Side-chain requirements for a minibinder against a Bacteroidota cyclic nucleotide-binding protein

A surface that mixes hydrophobic and acidic side chains poses a double problem: a binder must cover the nonpolar groups without stripping water from carboxylates it cannot pair. The site considered here, on a cyclic nucleotide-binding domain-containing protein from Bacteroidota, is such a surface, formed by helices and adjoining loops. All structures and binding outcomes described are computational predictions, not measurements.

Target sequence: MLLIEKVLMLKSSEIFRNIPEQELVELAGILEEIYLEPDFRIFSKGDIGKCMYFIFKGRVRIHDGHTELALLEEYDIVGELSVLDAEKRSASATTVDEAILLKLDQEPFYEIMMNSTEVLRGILNTICRRLRIMDDKSVGFQIPASESQPTLR

Starting binder sequence: NEFDSLTEGERRAAIRAFIKAIFHTARIIPRVSEGGDSPEARAEKARLRARANYLLEKLFLAMQ

The binder has 64 residues and meets the target with two helices. Every mutation is in the binder, and every residue numbered above 64 belongs to the target. Each variant is made from, and compared with, the best design so far.

The first variant changes arginine 27 to valine in helix 1. The arginine forms a salt bridge with Asp85, lies against Ser82 and Glu87, and hydrogen bonds to the Lys88 backbone. Predicted affinity falls steeply, and no reliable binding geometry emerges. A short, β-branched side chain may reach this surface poorly and weaken the helix.

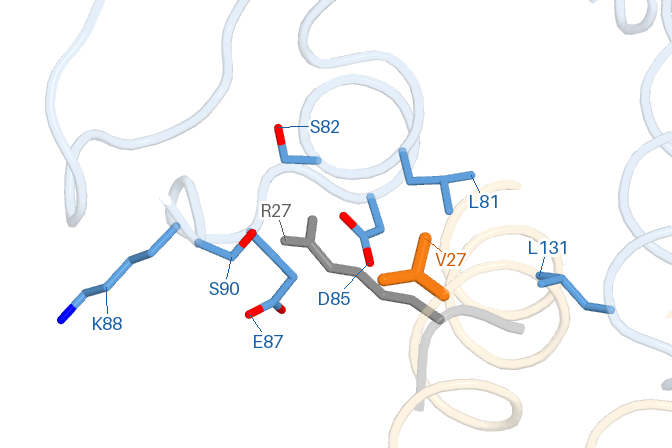
Arginine 27 to valine, overlaid on the earlier pose, with the old side chain gray, the new one orange and target residues including Ser82, Asp85 and Glu87 blue. Only one of the repeated predictions is pictured each time, with dashes for its possible hydrogen bonds; the text goes by what most predictions agree on, which may be fewer bonds.

A combined variant changes arginine 16 to tyrosine, phenylalanine 18 to leucine, isoleucine 19 to methionine and alanine 26 to valine, all in helix 1. Arg16 pairs with Glu107 and rests on Tyr110 and Met114, Ile19 touches Tyr110 and Leu120, Ala26 meets Ile133, and Phe18 has no stable partner. Computed binding goes down. The binder's placement becomes uncertain, and no single mutation can be blamed.

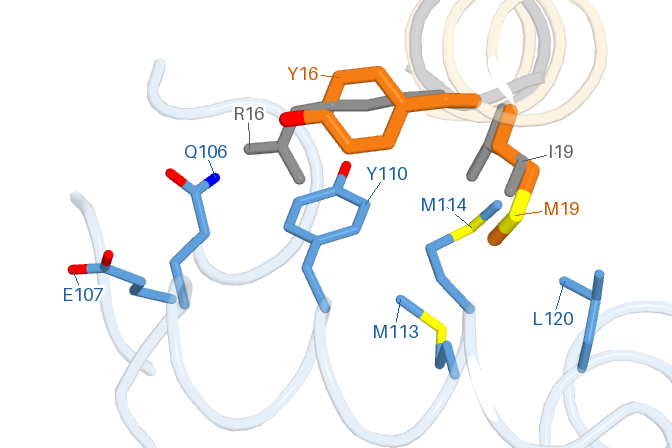
Arginine 16 to tyrosine and isoleucine 19 to methionine, near target Glu107, Tyr110 and Met114.

At the end of helix 2, methionine 63 to arginine replaces a side chain that lies on Leu120. The mutation is computed to be strongly unfavorable and leaves no well-defined complex. A likely cause is the cost of placing a charge against a nonpolar patch.

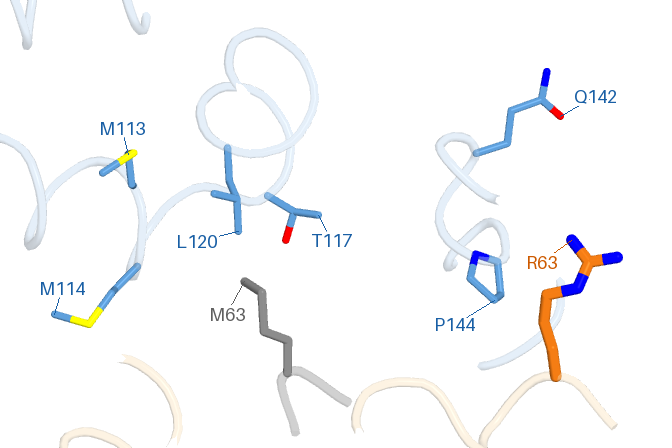
Methionine 63 to arginine, overlaid on the earlier pose, with target Met114, Thr117 and Leu120.

Arginine 27 to leucine again removes the salt bridge to Asp85. Predicted affinity is essentially unchanged, and the starting design is retained. Leu27 sits against Leu81 and Asp85, while binder Arg16, Lys20 and His24 lose interactions with Met114, Asp85 and Glu87, respectively. The contrast with valine suggests that a longer, helix-compatible side chain can substitute for the charge.

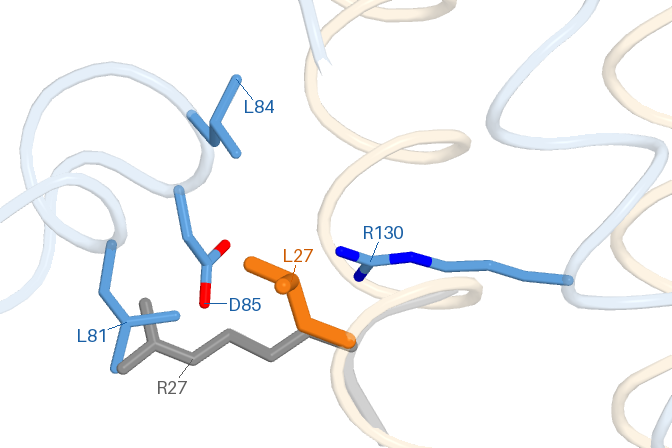
Arginine 27 to leucine, with the old binder overlaid on the new pose, near target Leu81, Leu84 and Asp85.

Phenylalanine 23 to tyrosine adds a hydroxyl to a helix 1 ring enclosed by Leu84, Met113, Ile123, Leu124 and Ile127. Predicted affinity is lower, with no dependable pose. This hydrophobic pocket probably offers the hydroxyl little in return for the water it loses.

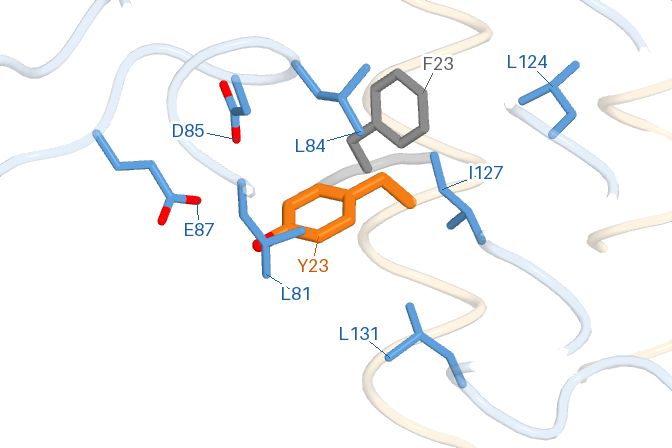
Phenylalanine 23 to tyrosine, among target Leu84, Leu124 and Ile127.

The next variant changes arginine 16 to glutamate, phenylalanine 23 to threonine, isoleucine 29 to tyrosine and leucine 59 to phenylalanine. The original residues contact Glu107, the hydrophobic pocket, Ile133 and Leu120, respectively. Computed binding goes down sharply, and the complex is unresolved. An underfilled pocket and repulsion from Glu107 are plausible contributors, though neither is isolated.

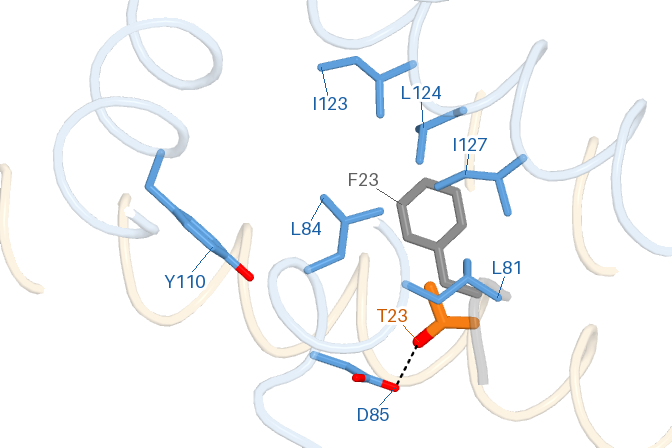
Phenylalanine 23 to threonine, with target Leu84, Ile123, Leu124 and Ile127.

Arginine 16 to tryptophan exchanges the partner of Glu107, which also covers Tyr110 and Met114, for a large neutral ring system. Predicted affinity falls, and the binder cannot be placed with confidence. The indole may fit too awkwardly to repay the lost salt bridge.

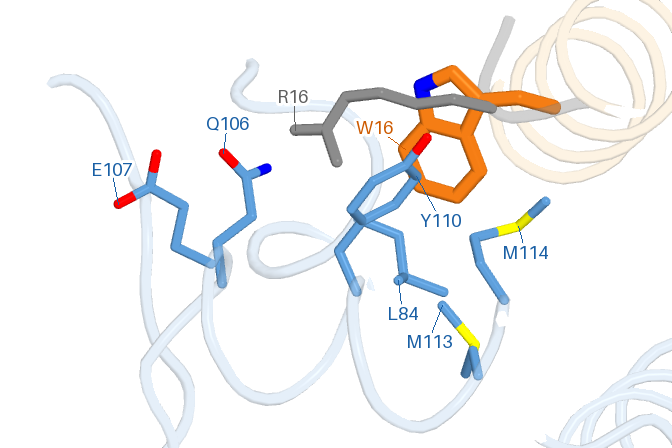
Arginine 16 to tryptophan, beside target Glu107, Tyr110 and Met114.

One helical turn along, isoleucine 19 to tyrosine alters the contact with Tyr110 and Leu120. This is computed to be highly unfavorable, and no settled arrangement results. The space is probably too confined for a rigid ring with a polar tip.

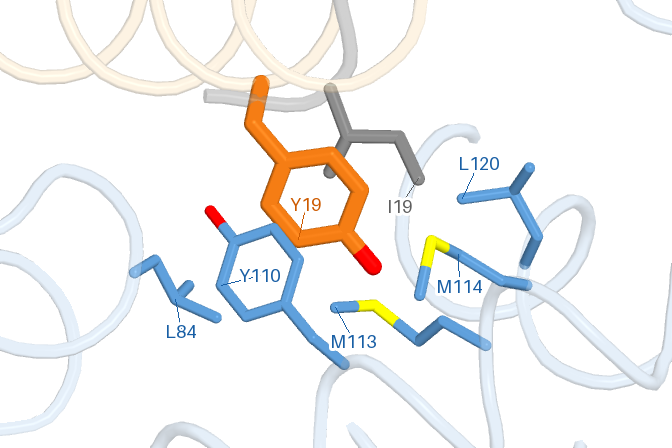
Isoleucine 19 to tyrosine, overlaid on the earlier pose, with target Tyr110, Met113 and Leu120.

Proline 30 to arginine changes a helix 1 residue that only grazes Leu131. Predicted affinity rises, and this variant becomes the best design so far. Arg30 merely brushes Leu81 and Leu131, so direct contacts explain little. The benefit may come from removing proline, which lacks the amide hydrogen needed for regular helical bonding.

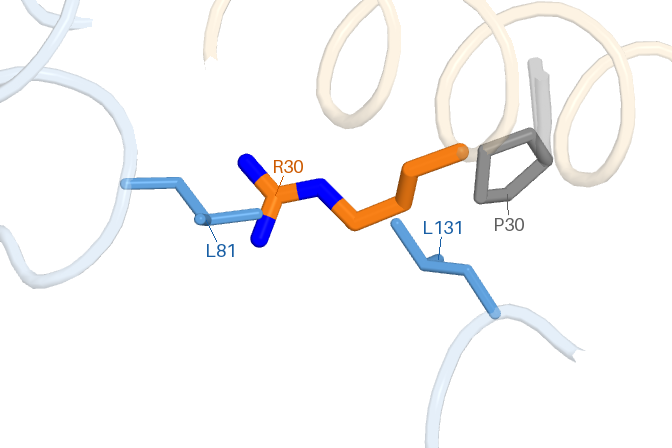
Proline 30 to arginine, near target Leu81 and Leu131.

On this background, a variant changes arginine 16 to tyrosine, isoleucine 19 to methionine, arginine 30 to isoleucine and asparagine 53 to serine. Arg16 and Ile19 both lie against Tyr110, whereas Arg30 skims Leu81 and Leu131, and Asn53 skims Ile133 and Met134. Predicted affinity is much lower. With no trustworthy geometry, the cause cannot be assigned.

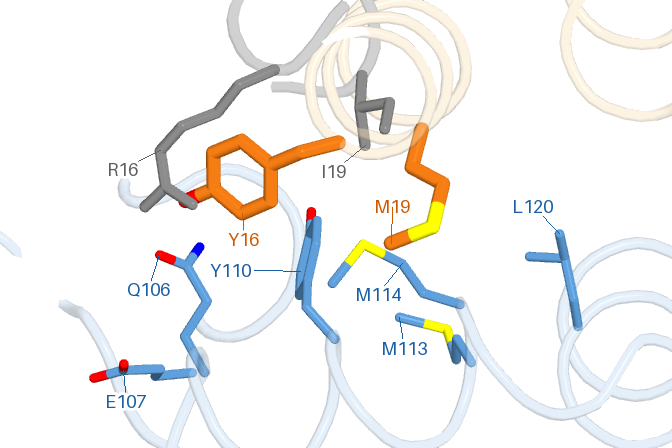
Arginine 16 to tyrosine and isoleucine 19 to methionine, with target Tyr110, Met113 and Met114.

Serine 33 to isoleucine enlarges a helix 1 residue that has no persistent target contact. Computed binding goes down markedly. Ile33 reaches Met134, but binder Phe23 trades Met113 for Leu81, and Arg27 switches its backbone partner from Leu81 to Lys88 and gives up packing against Asp85. The added contact may come at the expense of fit elsewhere.

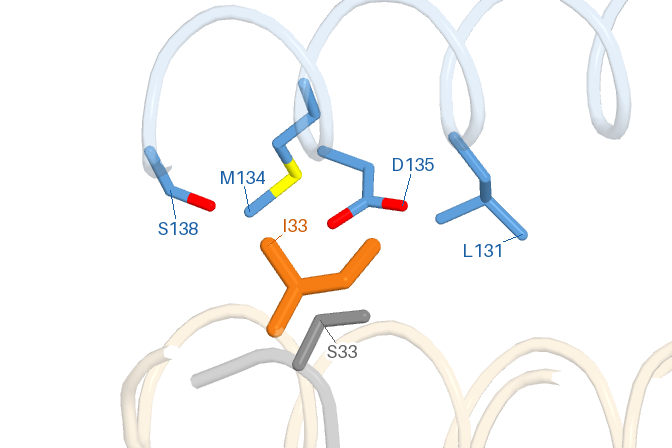
Serine 33 to isoleucine, beside target Met134 and Asp135.

Isoleucine 29 to valine shortens a side chain that now rests on Leu131. Predicted affinity stays about level, and the mutation is not kept. Val29 scarcely reaches Leu131, while binder Arg27 gains a hydrogen bond to Ser82. The packing of isoleucine's extra carbon seems to matter little.

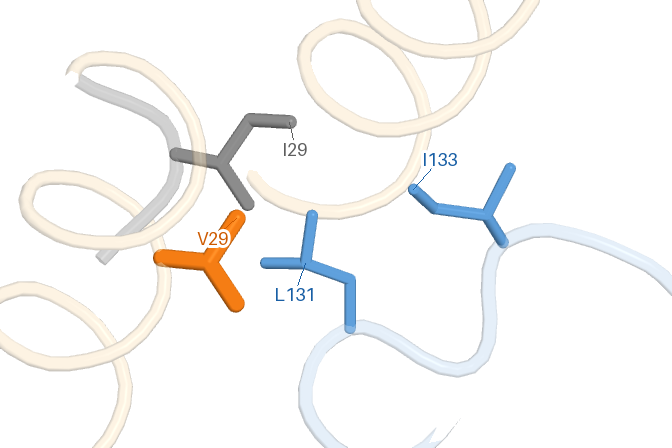
Isoleucine 29 to valine, with target Leu131 and Ile133.

Lysine 20 to phenylalanine replaces a helix 1 residue lying against Asp85. Computed binding hardly moves, so lysine stays. The ring contacts Asp85 and Ala86, suggesting that this loop accepts either side chain without needing the positive charge.

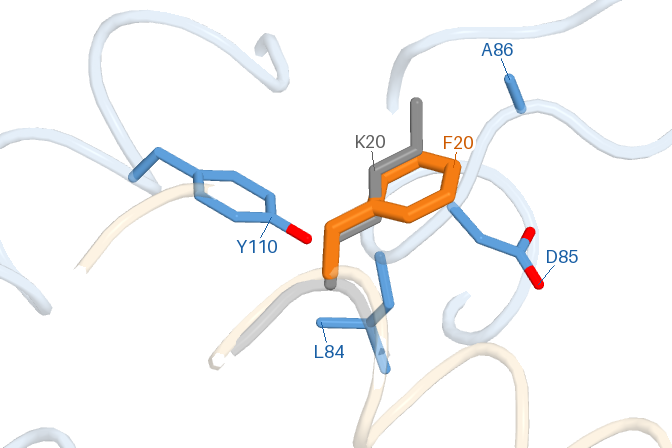
Lysine 20 to phenylalanine, near target Asp85 and Ala86.

Another variant changes arginine 16 to lysine, isoleucine 22 to tryptophan, alanine 26 to serine and arginine 49 to histidine. Arg16 pairs with Glu107, Ile22 meets Leu124, and Ala26 lightly contacts Ile127 and Leu131. From helix 2, Arg49 hydrogen bonds to the backbone of Leu131 and Arg132. The set is computed to be very unfavorable and yields no clear pose. Crowding by tryptophan or histidine's shorter reach could contribute.

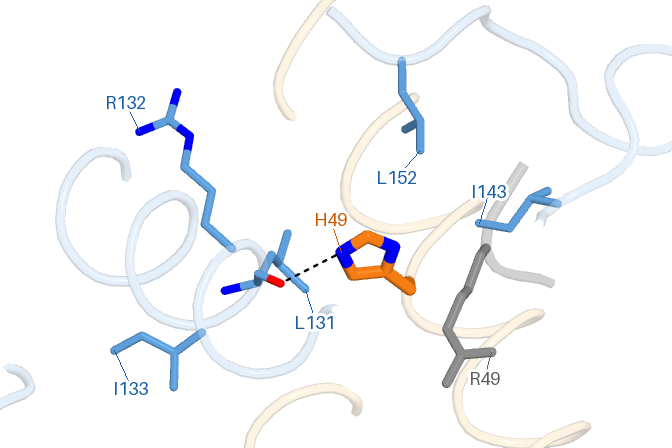
Arginine 49 to histidine, with target Leu131, Arg132 and Ile133.

Arginine 12 to asparagine is then combined with phenylalanine 23 to asparagine, arginine 27 to tryptophan and alanine 52 to phenylalanine. Arg12 bonds to Glu111 and Asn115, Phe23 fills the hydrophobic pocket, Arg27 pairs with Asp85, and Ala52 touches Ile133. Predicted affinity falls a long way, leaving the binding mode undefined. A polar amide in the pocket is one likely liability among several.

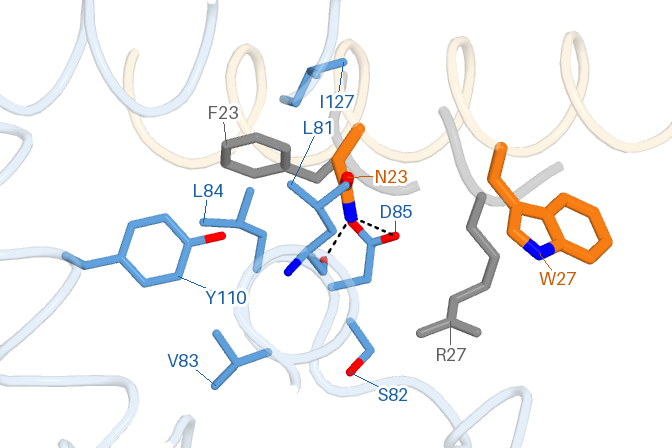
Phenylalanine 23 to asparagine and arginine 27 to tryptophan, near target Leu84, Asp85 and Ile127.

A further variant changes arginine 16 to tyrosine, isoleucine 29 to tyrosine, serine 33 to isoleucine and leucine 56 to isoleucine. Beforehand, Arg16 engages Glu107, Tyr110 and Met114, Ile29 meets Leu131, Leu56 meets Leu124, and Ser33 has no regular partner. Computed binding goes up, and all four mutations pass into the best design so far.

The binder shifts on the target. Tyr16 covers Tyr110 and Met114 without the salt bridge, Tyr29 keeps Leu131 and hydrogen bonds to Asp135, Ile33 lies against Met134 and Asp135, and Ile56 makes no lasting contact. Binder Ile19 also moves from Leu120 to Met113 and Met114, and Lys20 from Asp85 to Tyr110. No mutation can be credited individually, but since Ile33 alone is strongly unfavorable in the predictions, its effect appears to depend on the accompanying changes.

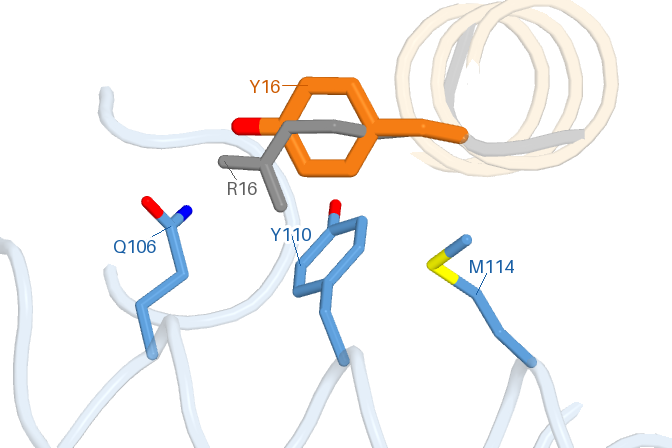
Arginine 16 to tyrosine, with the old binder overlaid on the new pose, near target Gln106, Tyr110 and Met114.

Isoleucine 19 to methionine, now made alone, alters the residue facing Tyr110, Met113 and Met114. Predicted affinity is higher, and the mutation is carried forward. Met19 keeps the same partners, while binder His24 gains contact with Asp85 and Arg27 bonds to that residue's backbone. A flexible, unbranched chain may settle here more easily than isoleucine or tyrosine. Its presence in two rejected combinations shows how little a group's outcome says about each member.

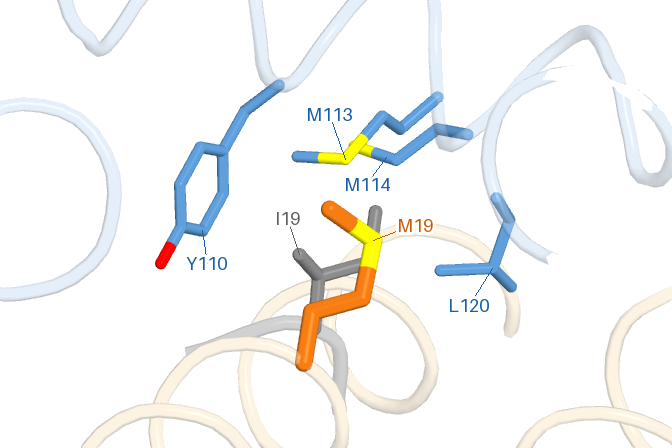
Isoleucine 19 to methionine, among target Tyr110, Met113 and Met114.

Arginine 30 to isoleucine replaces a side chain that by now lies against Leu81, Leu131 and Met134. Predicted affinity is much the same, and arginine remains. Ile30 retains Leu131 and Met134, consistent with the earlier gain owing more to the removal of proline than to charge.

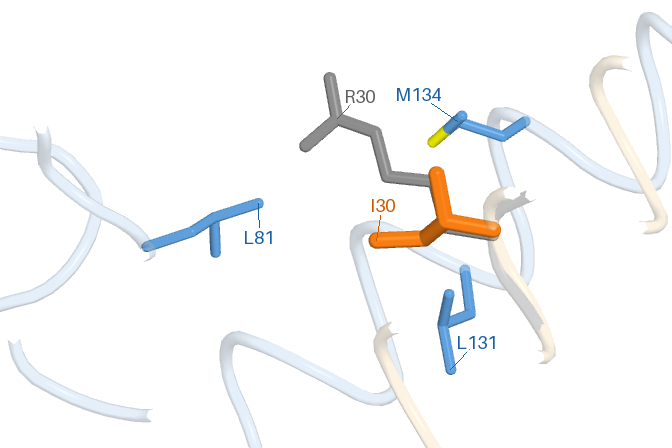
Arginine 30 to isoleucine, with target Leu81, Leu131 and Met134.

The best design overall carries Tyr16, Met19, Tyr29, Arg30, Ile33 and Ile56. Its predicted affinity is far higher than that of the starting design, and its interface is modelled with confidence.

Final binder sequence: NEFDSLTEGERRAAIYAFMKAIFHTARIYRRVIEGGDSPEARAEKARLRARANYLIEKLFLAMQ

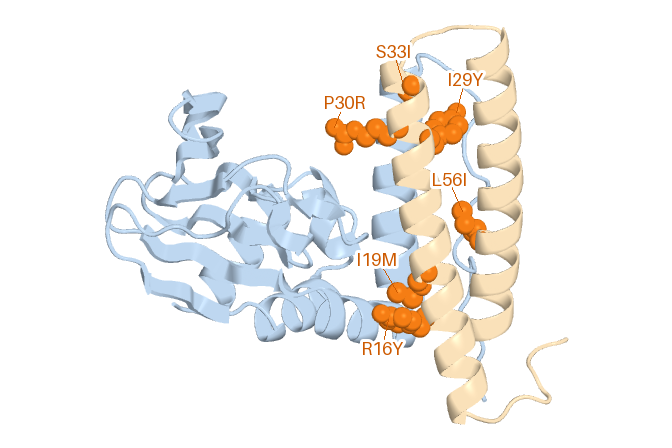
The final complex, with the target pale blue, the binder pale orange and side chains that differ from the start as orange spheres.

The predictions favor a binder whose first helix presents a hydrophobic center with polar flanks. Phenylalanine at position 23 fills the pocket around Leu84 and Ile127, and flexible methionine at 19 joins Tyr16 over Tyr110 and Met114. On the flanks, Arg12 pairs with Glu111, Tyr29 bonds to Asp135, and Arg27 pairs with Asp85 and Glu87, although leucine serves comparably at 27 in the starting design. In the final model, helix 2 covers Leu120 with Leu59, Phe60 and Met63, and Ile56 now meets Phe141, Ile143 and Pro144. Positions 20 and 30 tolerate either the basic or the nonpolar residues tried, apart from proline at 30. The predictions also disfavor added polarity at 23, tyrosine at 19, tryptophan at 16, valine at 27, arginine at 63, and isoleucine at 33 introduced on its own.